Researcher: The binder covers a patch of strands and neighbouring loops on phenylalanyl-tRNA synthetase subunit alpha from Flavobacteriaceae.

The target sequence is: MKKDIEIPKSEGVYIAIVLEYNTEFEFDDWNAYLINDLDTDLEMVFVVTEGYDADRRTSKIRHAMPIVPKKSYAKVELMMEDVFTLNNKFSVSYFAESKLYDKKYIFRQNTINKKALRDIPHMESKGILMK

The starting design, a 77-residue minibinder, is: ELSPEEERALQIILFGVKLVREEGDDEDRKRIEEFVEKVIENPSKDYKDLIREFIDILKEFKGEMYKVIILFLEKLL

Predicted structure:
Amino acid sequence: MKKDIEIPKSEGVYIAIVLEYNTEFEFDDWNAYLINDLDTDLEMVFVVTEGYDADRRTSKIRHAMPIVPKKSYAKVELMMEDVFTLNNKFSVSYFAESKLYDKKYIFRQNTINKKALRDIPHMESKGILMK
Amino acid sequence: ELSPEEERALQIILFGVKLVREEGDDEDRKRIEEFVEKVIENPSKDYKDLIREFIDILKEFKGEMYKVIILFLEKLL
Repeated sequence: MKKDIEIPKSEGVYIAIVLEYNTEFEFDDWNAYLINDLDTDLEMVFVVTEGYDADRRTSKIRHAMPIVPKKSYAKVELMMEDVFTLNNKFSVSYFAESKLYDKKYIFRQNTINKKALRDIPHMESKGILMK
Repeated sequence: ELSPEEERALQIILFGVKLVREEGDDEDRKRIEEFVEKVIENPSKDYKDLIREFIDILKEFKGEMYKVIILFLEKLL
């Protein structure tokens, strides 16, 4: 049987909103992370974040990460709790094994909260995972 | 037919074009569409000359993502 070269699809790359204890200020912070659950590095990673509802739209914030190693994660941004009443969209583009992928992740308004915490791949802290 | 390096360059350029179309202002988008039209009109252009032209265009745009794209394209020169 021939050995197929497996090309990563849009699976295995996630966004997580993670609750972490900030030891410097001694309180919890919510942080957005990109999770690379693939066996290959991501290259030229671009994340655009935006909050919106029926009436409002935040400015877009752009993040560029040259490489996100396999089976790892990278911090995207701090999430202030006042944006949790908005829909929060993460538009993600990356190369994996020389192929371009993109995907949009939307955390619907009022869905980021402590009752929804779960384990996040490759992290010790819990959060809300969007696959 | 295309070498691995040629194919990688074209994929990165297509990504850059896509980003300008999605994230750029009207002036940047016009500039990128002029580039695309020139590429279509001269499809046998040397790929390293294509990289150099594209880098020169991206250097005029604002955005950290363009600097990352330029970094990866420069590795192919």

How do they meet?

Modeller: All structures and outcomes here are computed, with no experimental confirmation. Binder helices 1 and 4 cover the target's hydrophobic M44, F46, P66, F95 and L100. Around them, binder R8, K18 and E23 form salt bridges with target E43, D102 and R62, respectively.

Researcher: The first step is V36A, in helix 2, where the valine has no stable contact with the target. Does it weaken or strengthen the association?

Modeller: It strengthens the predicted association and becomes the current lead. The alanine makes no stable contact either, so the contacts don't explain the gain.

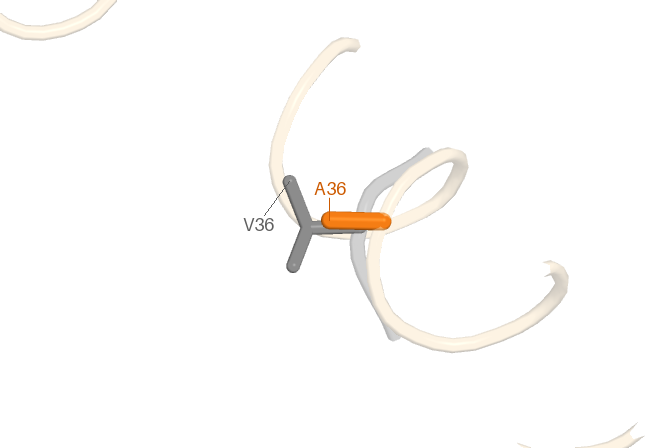
V36A is shown with the old side chain gray and the new one orange; target residues, blue in close-ups, are too distant to appear here. Each close-up shows one of several predicted models, with close polar atoms joined by dashes; a bond that most other predictions lack is treated as absent in the text.

Researcher: I69L replaces a helix 4 isoleucine that has no lasting target contact. How does it alter the interaction?

Modeller: The predicted interaction is greatly diminished, and the binder cannot be placed reliably. Moving the side chain's branch point may disturb how helix 4 packs. I69 stays.

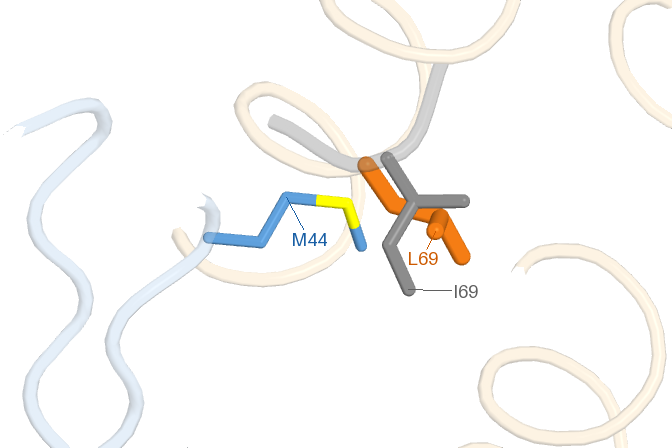
Binder replacement I69L is shown beside target M44.

Researcher: In R8T+F15Q+E64D, helix 1's R8 starts out paired with target E43, and F15 rests on target S93, F95 and L100. Helix 4's E64 grazes target A64. Does the variant hold on as well as the current lead?

Modeller: No, it is predicted to hold far less well. T8 loses the salt bridge, while D64 remains peripheral. Q15 hydrogen-bonds to target S93 and touches M44 and L100, but leaves F95. Losing a charge pair and an aromatic ring together probably outweighs the new bond.

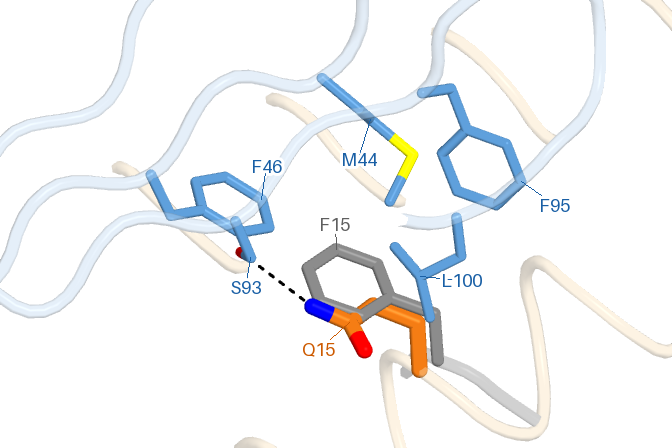
F15Q is shown among target M44, F46, S93, F95 and L100.

Researcher: L10Y+L14S+I40E replaces two helix 1 leucines and a helix 2 isoleucine, none in regular contact with the target. Is the association weaker or stronger?

Modeller: Stronger in the prediction, so all three join V36A in the current lead. Y10 lies against target K2, S14 skims target M1, K2 and I5, and E40 hydrogen-bonds to the backbone of M1. Binder I13, A36 and V39 also gain contact with M1. Together the replacements seem to accommodate the start of the target chain, though none can be credited alone.

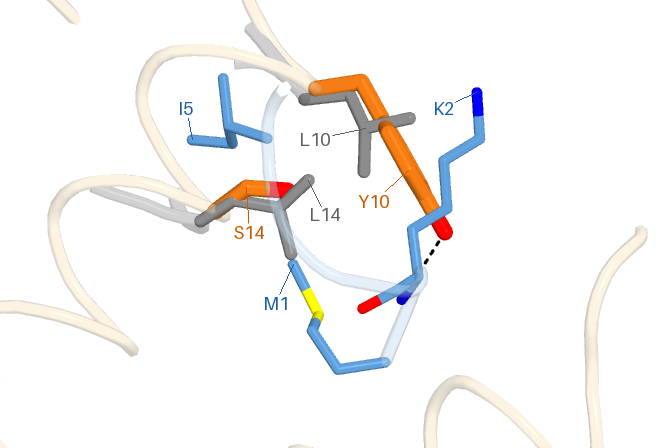
L14S and L10Y are shown with target M1, K2 and I5.

Researcher: I13R+V17L+L19K lies in helix 1, where I13 and V17 touch target M1 and L19 touches target F46. What happens to the interaction?

Modeller: It is sharply diminished in the model, and the current lead stands. K19 still meets F46 and hydrogen-bonds to target S93, but binder positions 13, 17, 36 and 39 all lose contacts with M1. The likely cost is the disruption of that methionine's nonpolar resting place.

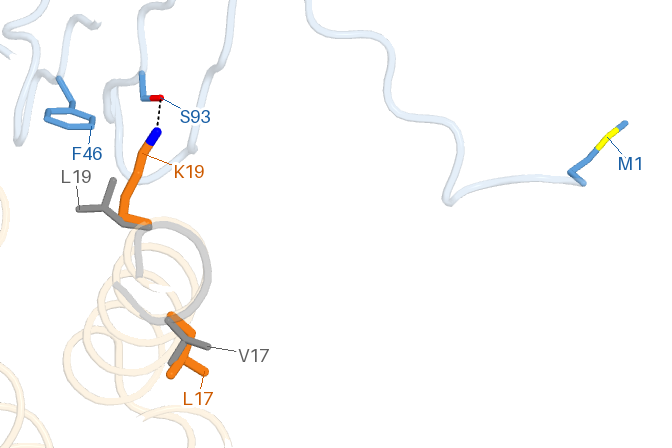
L19K and V17L are shown with target M1, F46 and S93.

Researcher: Y10R+Q11E+F15H is also in helix 1. Y10 touches target K2, Q11 brushes target I5, F95 and S98, and F15 covers target S93, F95 and L100. Does the binder still hold on as well?

Modeller: Yes, about as well by prediction, which leaves the current lead in place. R10 loses K2, E11 leans on F95, and H15 keeps F95 and L100. Some contacts with target M1 disappear while others form with target R62, so gains and losses may cancel.

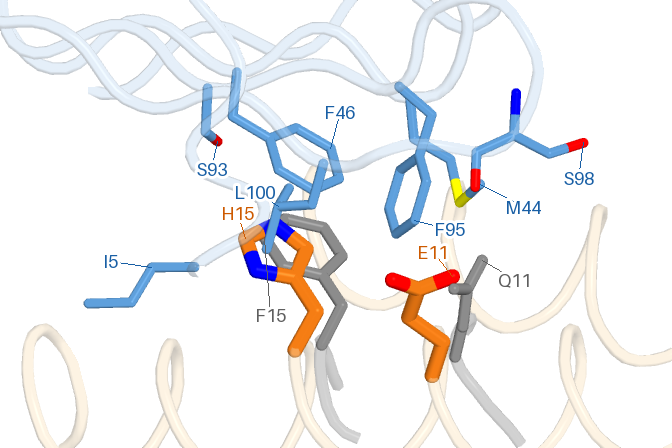
F15H and Q11E are shown with target I5, S93, F95, S98 and L100.

Researcher: R8F+F15Y+F72W changes the partner of target E43, the ring over target S93, F95 and L100, and helix 4's F72, which sits against target E43, M44 and P66. Does that weaken or strengthen the association?

Modeller: It greatly weakens the computed association, leaving no dependable binding arrangement. Phenylalanine cannot form the salt bridge, and the two enlarged rings may crowd the interface, but their effects can't be separated.

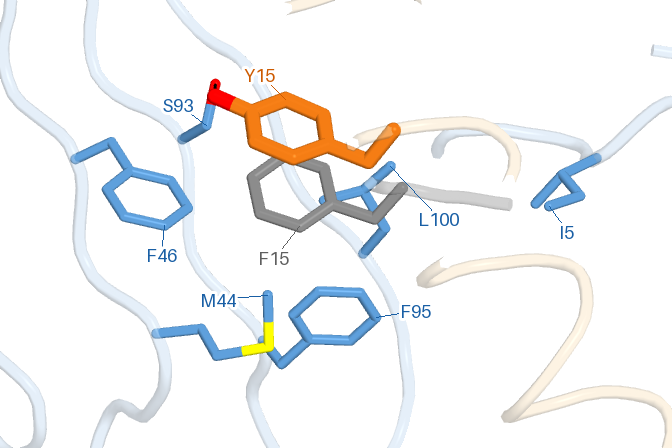
F15Y is shown with target M44, F46, S93, F95 and L100.

Researcher: Q11D+F15H+L19I revisits helix 1, with Q11 just reaching target I5, F95 and S98, F15 on target S93, F95 and L100, and L19 on target F46. How does the interaction change?

Modeller: The predicted interaction is enhanced, and this becomes the current lead. D11 settles against I5, and I19 keeps F46. H15 touches F46, F95 and L100 while hydrogen-bonding to S93, and binder V68 also reaches F46. A flat ring with polar nitrogens plausibly suits a serine surrounded by hydrophobic residues. Still, F15H brought no net gain in the earlier combination, so its neighbours probably matter.

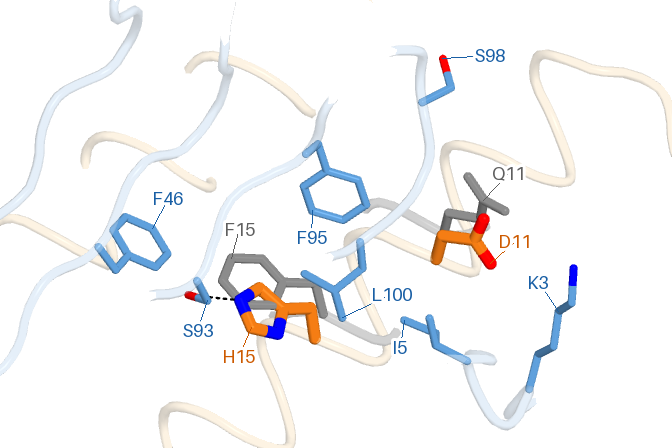
F15H and Q11D are shown with target I5, F46, S93, F95 and L100.

Researcher: I12T+E40L+L71A spans helices 1, 2 and 4. I12 rests on target M44, E40 now has no persistent contact, and L71 only grazes target P66. Does this variant hold on as well as before?

Modeller: No, it is expected to hold far less well, and its position becomes uncertain. A smaller, polar threonine may cover M44 poorly, although the other replacements could also unsettle the binder's helices.

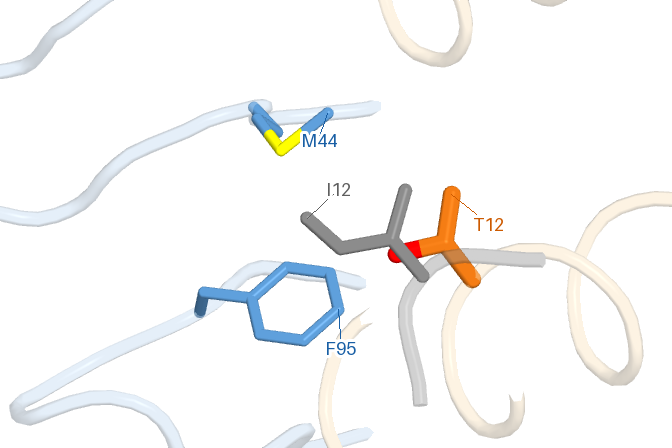
I12T is shown beside target M44 and F95.

Researcher: With K18E+I19D+F72Y, the old contacts are K18's salt bridge to target D102, I19 against target F46, and F72 against target E43, M44 and P66. Does the association weaken or strengthen?

Modeller: It weakens greatly in the prediction, and the binder shifts. E18 meets target I7, while D19 sits near the similarly negative D102. Y72 moves among target M44, F46, F95 and L100, hydrogen-bonding to S93 and the M44 backbone. Binder R8 loses its salt bridge and H15 its bond to S93. Repulsion from D102 may help drive the rearrangement.

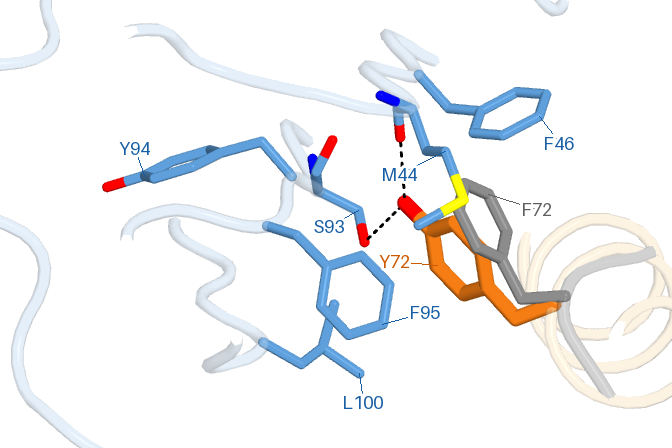
F72Y is shown with target M44, F46, S93, F95 and L100, with the old binder overlaid on the new pose.

Researcher: H15F+M65G+V68A replaces the histidine bonded to target S93 and two helix 4 residues: M65, on target F46 and R62, and V68, on target M44, F46 and P66. How is the interaction affected?

Modeller: The modelled interaction is severely diminished, with no trustworthy placement. Earlier leads tolerated F15, so suspicion falls on helix 4, where glycine and alanine strip away hydrophobic surface and glycine may loosen the helix.

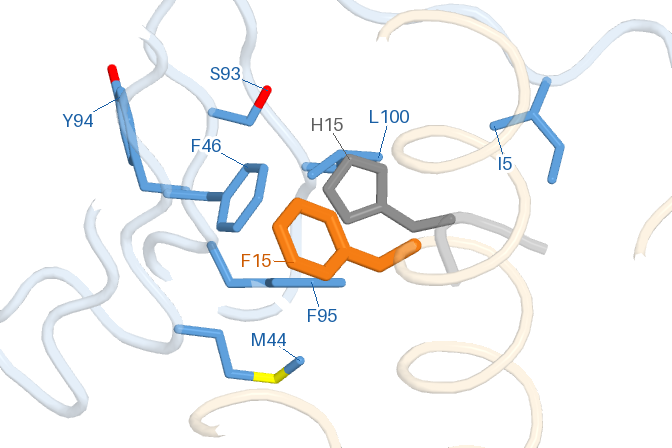
H15F is shown among target M44, F46, S93, F95 and L100.

Researcher: In Y10F+D11Y+H15N, the outgoing Y10 skims target M1, D11 touches target I5, and H15 engages target F46, S93, F95 and L100. Is the hold as good as before?

Modeller: No, the predicted hold is much poorer. F10 has no stable contact, and Y11 lies on F95. N15 keeps F95 and L100 but lacks F46 and the S93 bond, suggesting that a small amide cannot stand in for the ring here.

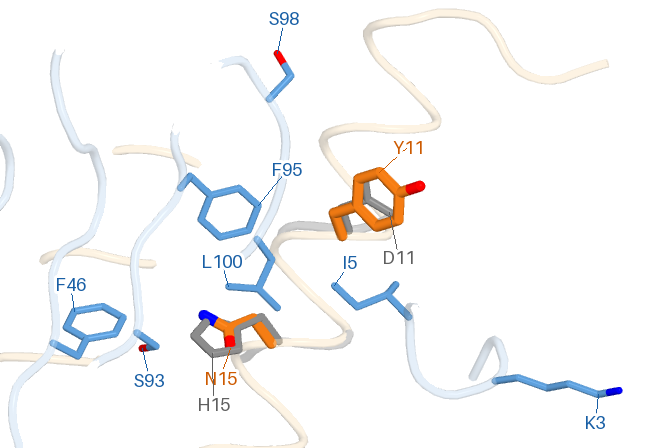
H15N and D11Y are shown with target I5, F46, S93, F95 and L100.

Researcher: Y10I+D11W+I69T changes the same residues beside target M1 and I5, plus I69, which now touches target M44 and F46. Is the association weakened or strengthened?

Modeller: Greatly weakened, the prediction says. I10 makes no lasting contact, and T69 retains only M44. W11 covers target F95 and L100, while binder H15 loses F95. The tryptophan may compete with the histidine for space, as threonine thins the hydrophobic cover.

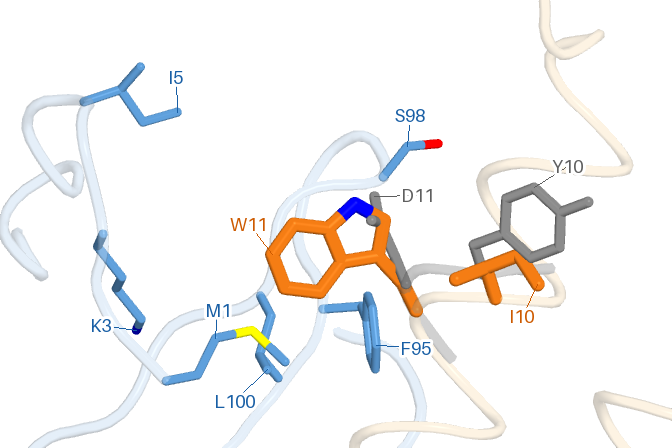
D11W and Y10I are shown with target M1, I5, F95 and L100.

Researcher: E7R+H15M+I69S replaces helix 1's E7, paired with target K3, along with H15 at target S93 and its hydrophobic neighbours, and I69 on target M44 and F46. What does that do to the interaction?

Modeller: The computed interaction is heavily diminished, and no clear docking position emerges. Plausible causes include arginine facing a positive lysine, methionine giving up the ring and its hydrogen bond, and serine offering too little nonpolar bulk.

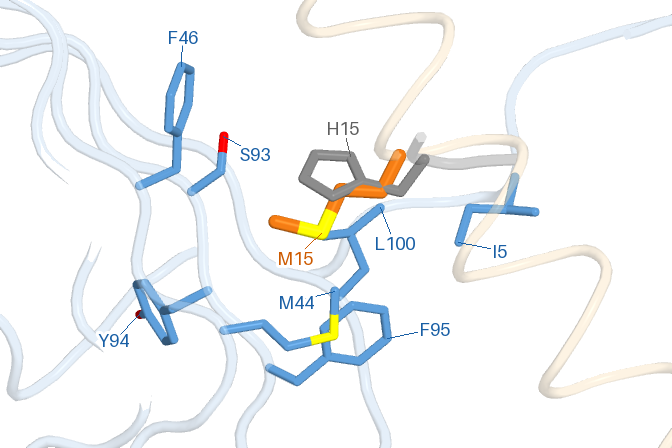
H15M is shown with target M44, F46, S93, F95 and L100.

Researcher: For D11F+I12Y+L50E, D11 starts on target I5, I12 on target M44, and helix 3's L50 just within reach of target M1. Does the binder hold on equally well?

Modeller: No, far less well in the model. F11 and Y12 both touch target F95, Y12 keeps M44 and hydrogen-bonds to target E43, and E50 has no regular contact. Binder H15 trades S93 and F95 for M44, which binder V68 loses. The added rings appear to displace existing contacts.

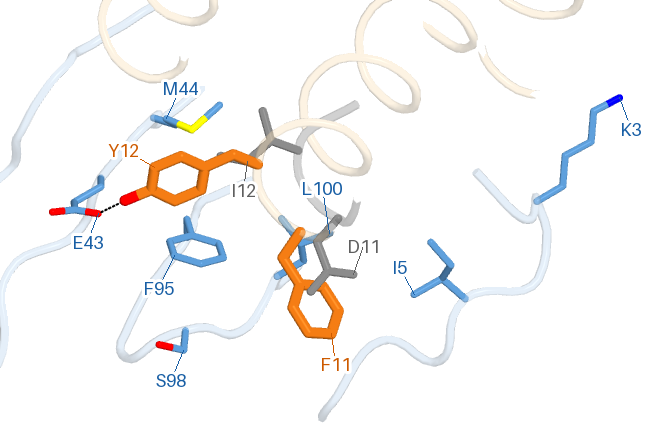
I12Y and D11F are shown with target I5, E43, M44 and F95.

Researcher: R8H+E23R+E64D alters helix 1's salt bridges to target E43 and R62, plus a glancing helix 4 contact with target A64. Does it weaken or strengthen the association?

Modeller: It greatly weakens the predicted association, and the binder's placement is unresolved. H8 is shorter than arginine and mostly neutral, while R23 would face another arginine, so both charge pairs are probably lost. D64 may contribute too.

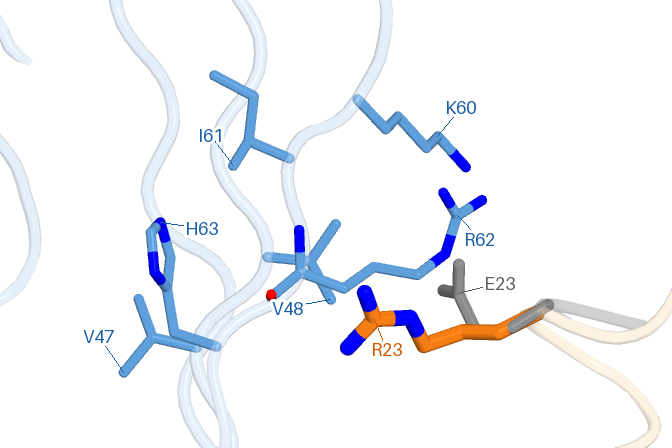
E23R is shown near target V48, K60, R62 and H63, with the variant overlaid on the earlier design's pose.

Researcher: Which design comes out best overall?

Modeller: The one carrying L10Y+Q11D+L14S+F15H+L19I+V36A+I40E. It is predicted to bind far better than the start, with a confidently modelled interface.

Its sequence is: ELSPEEERAYDIISHGVKIVREEGDDEDRKRIEEFAEKVEENPSKDYKDLIREFIDILKEFKGEMYKVIILFLEKLL

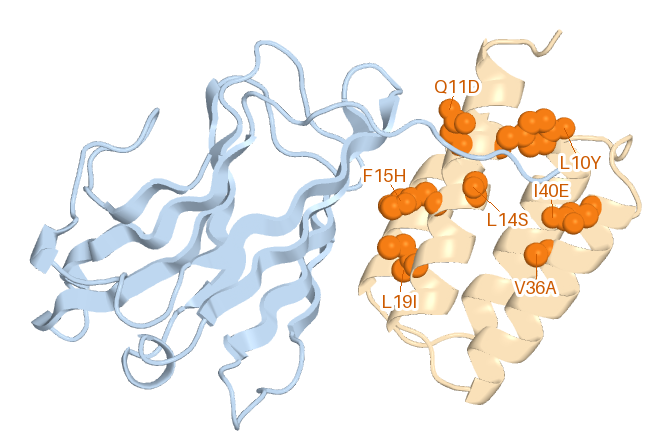
The whole final complex shows the target in pale blue and the binder in pale orange, with side chains changed from the start as orange spheres.

Researcher: What does this target want from a binder?

Modeller: The predictions favor hydrophobic cover over target M44, F46 and P66, supplied by binder I12, I19, M65, V68, I69 and F72. Shape matters, since even leucine at 69 fares badly. They favor a compact ring at binder position 15, with histidine reaching target S93 when accompanied by D11 and I19, and room for target M1 beside binder V39. At the rim they favor complementary charges: binder E7, R8, K18 and E23 opposite target K3, E43, D102 and R62.

Most replacements come in groups, so individual preferences remain inferences. On that basis, the predictions argue against removing or reversing those charges, putting bulky aromatics at binder positions 11 and 12, and making the hydrophobic contact residues smaller or more polar.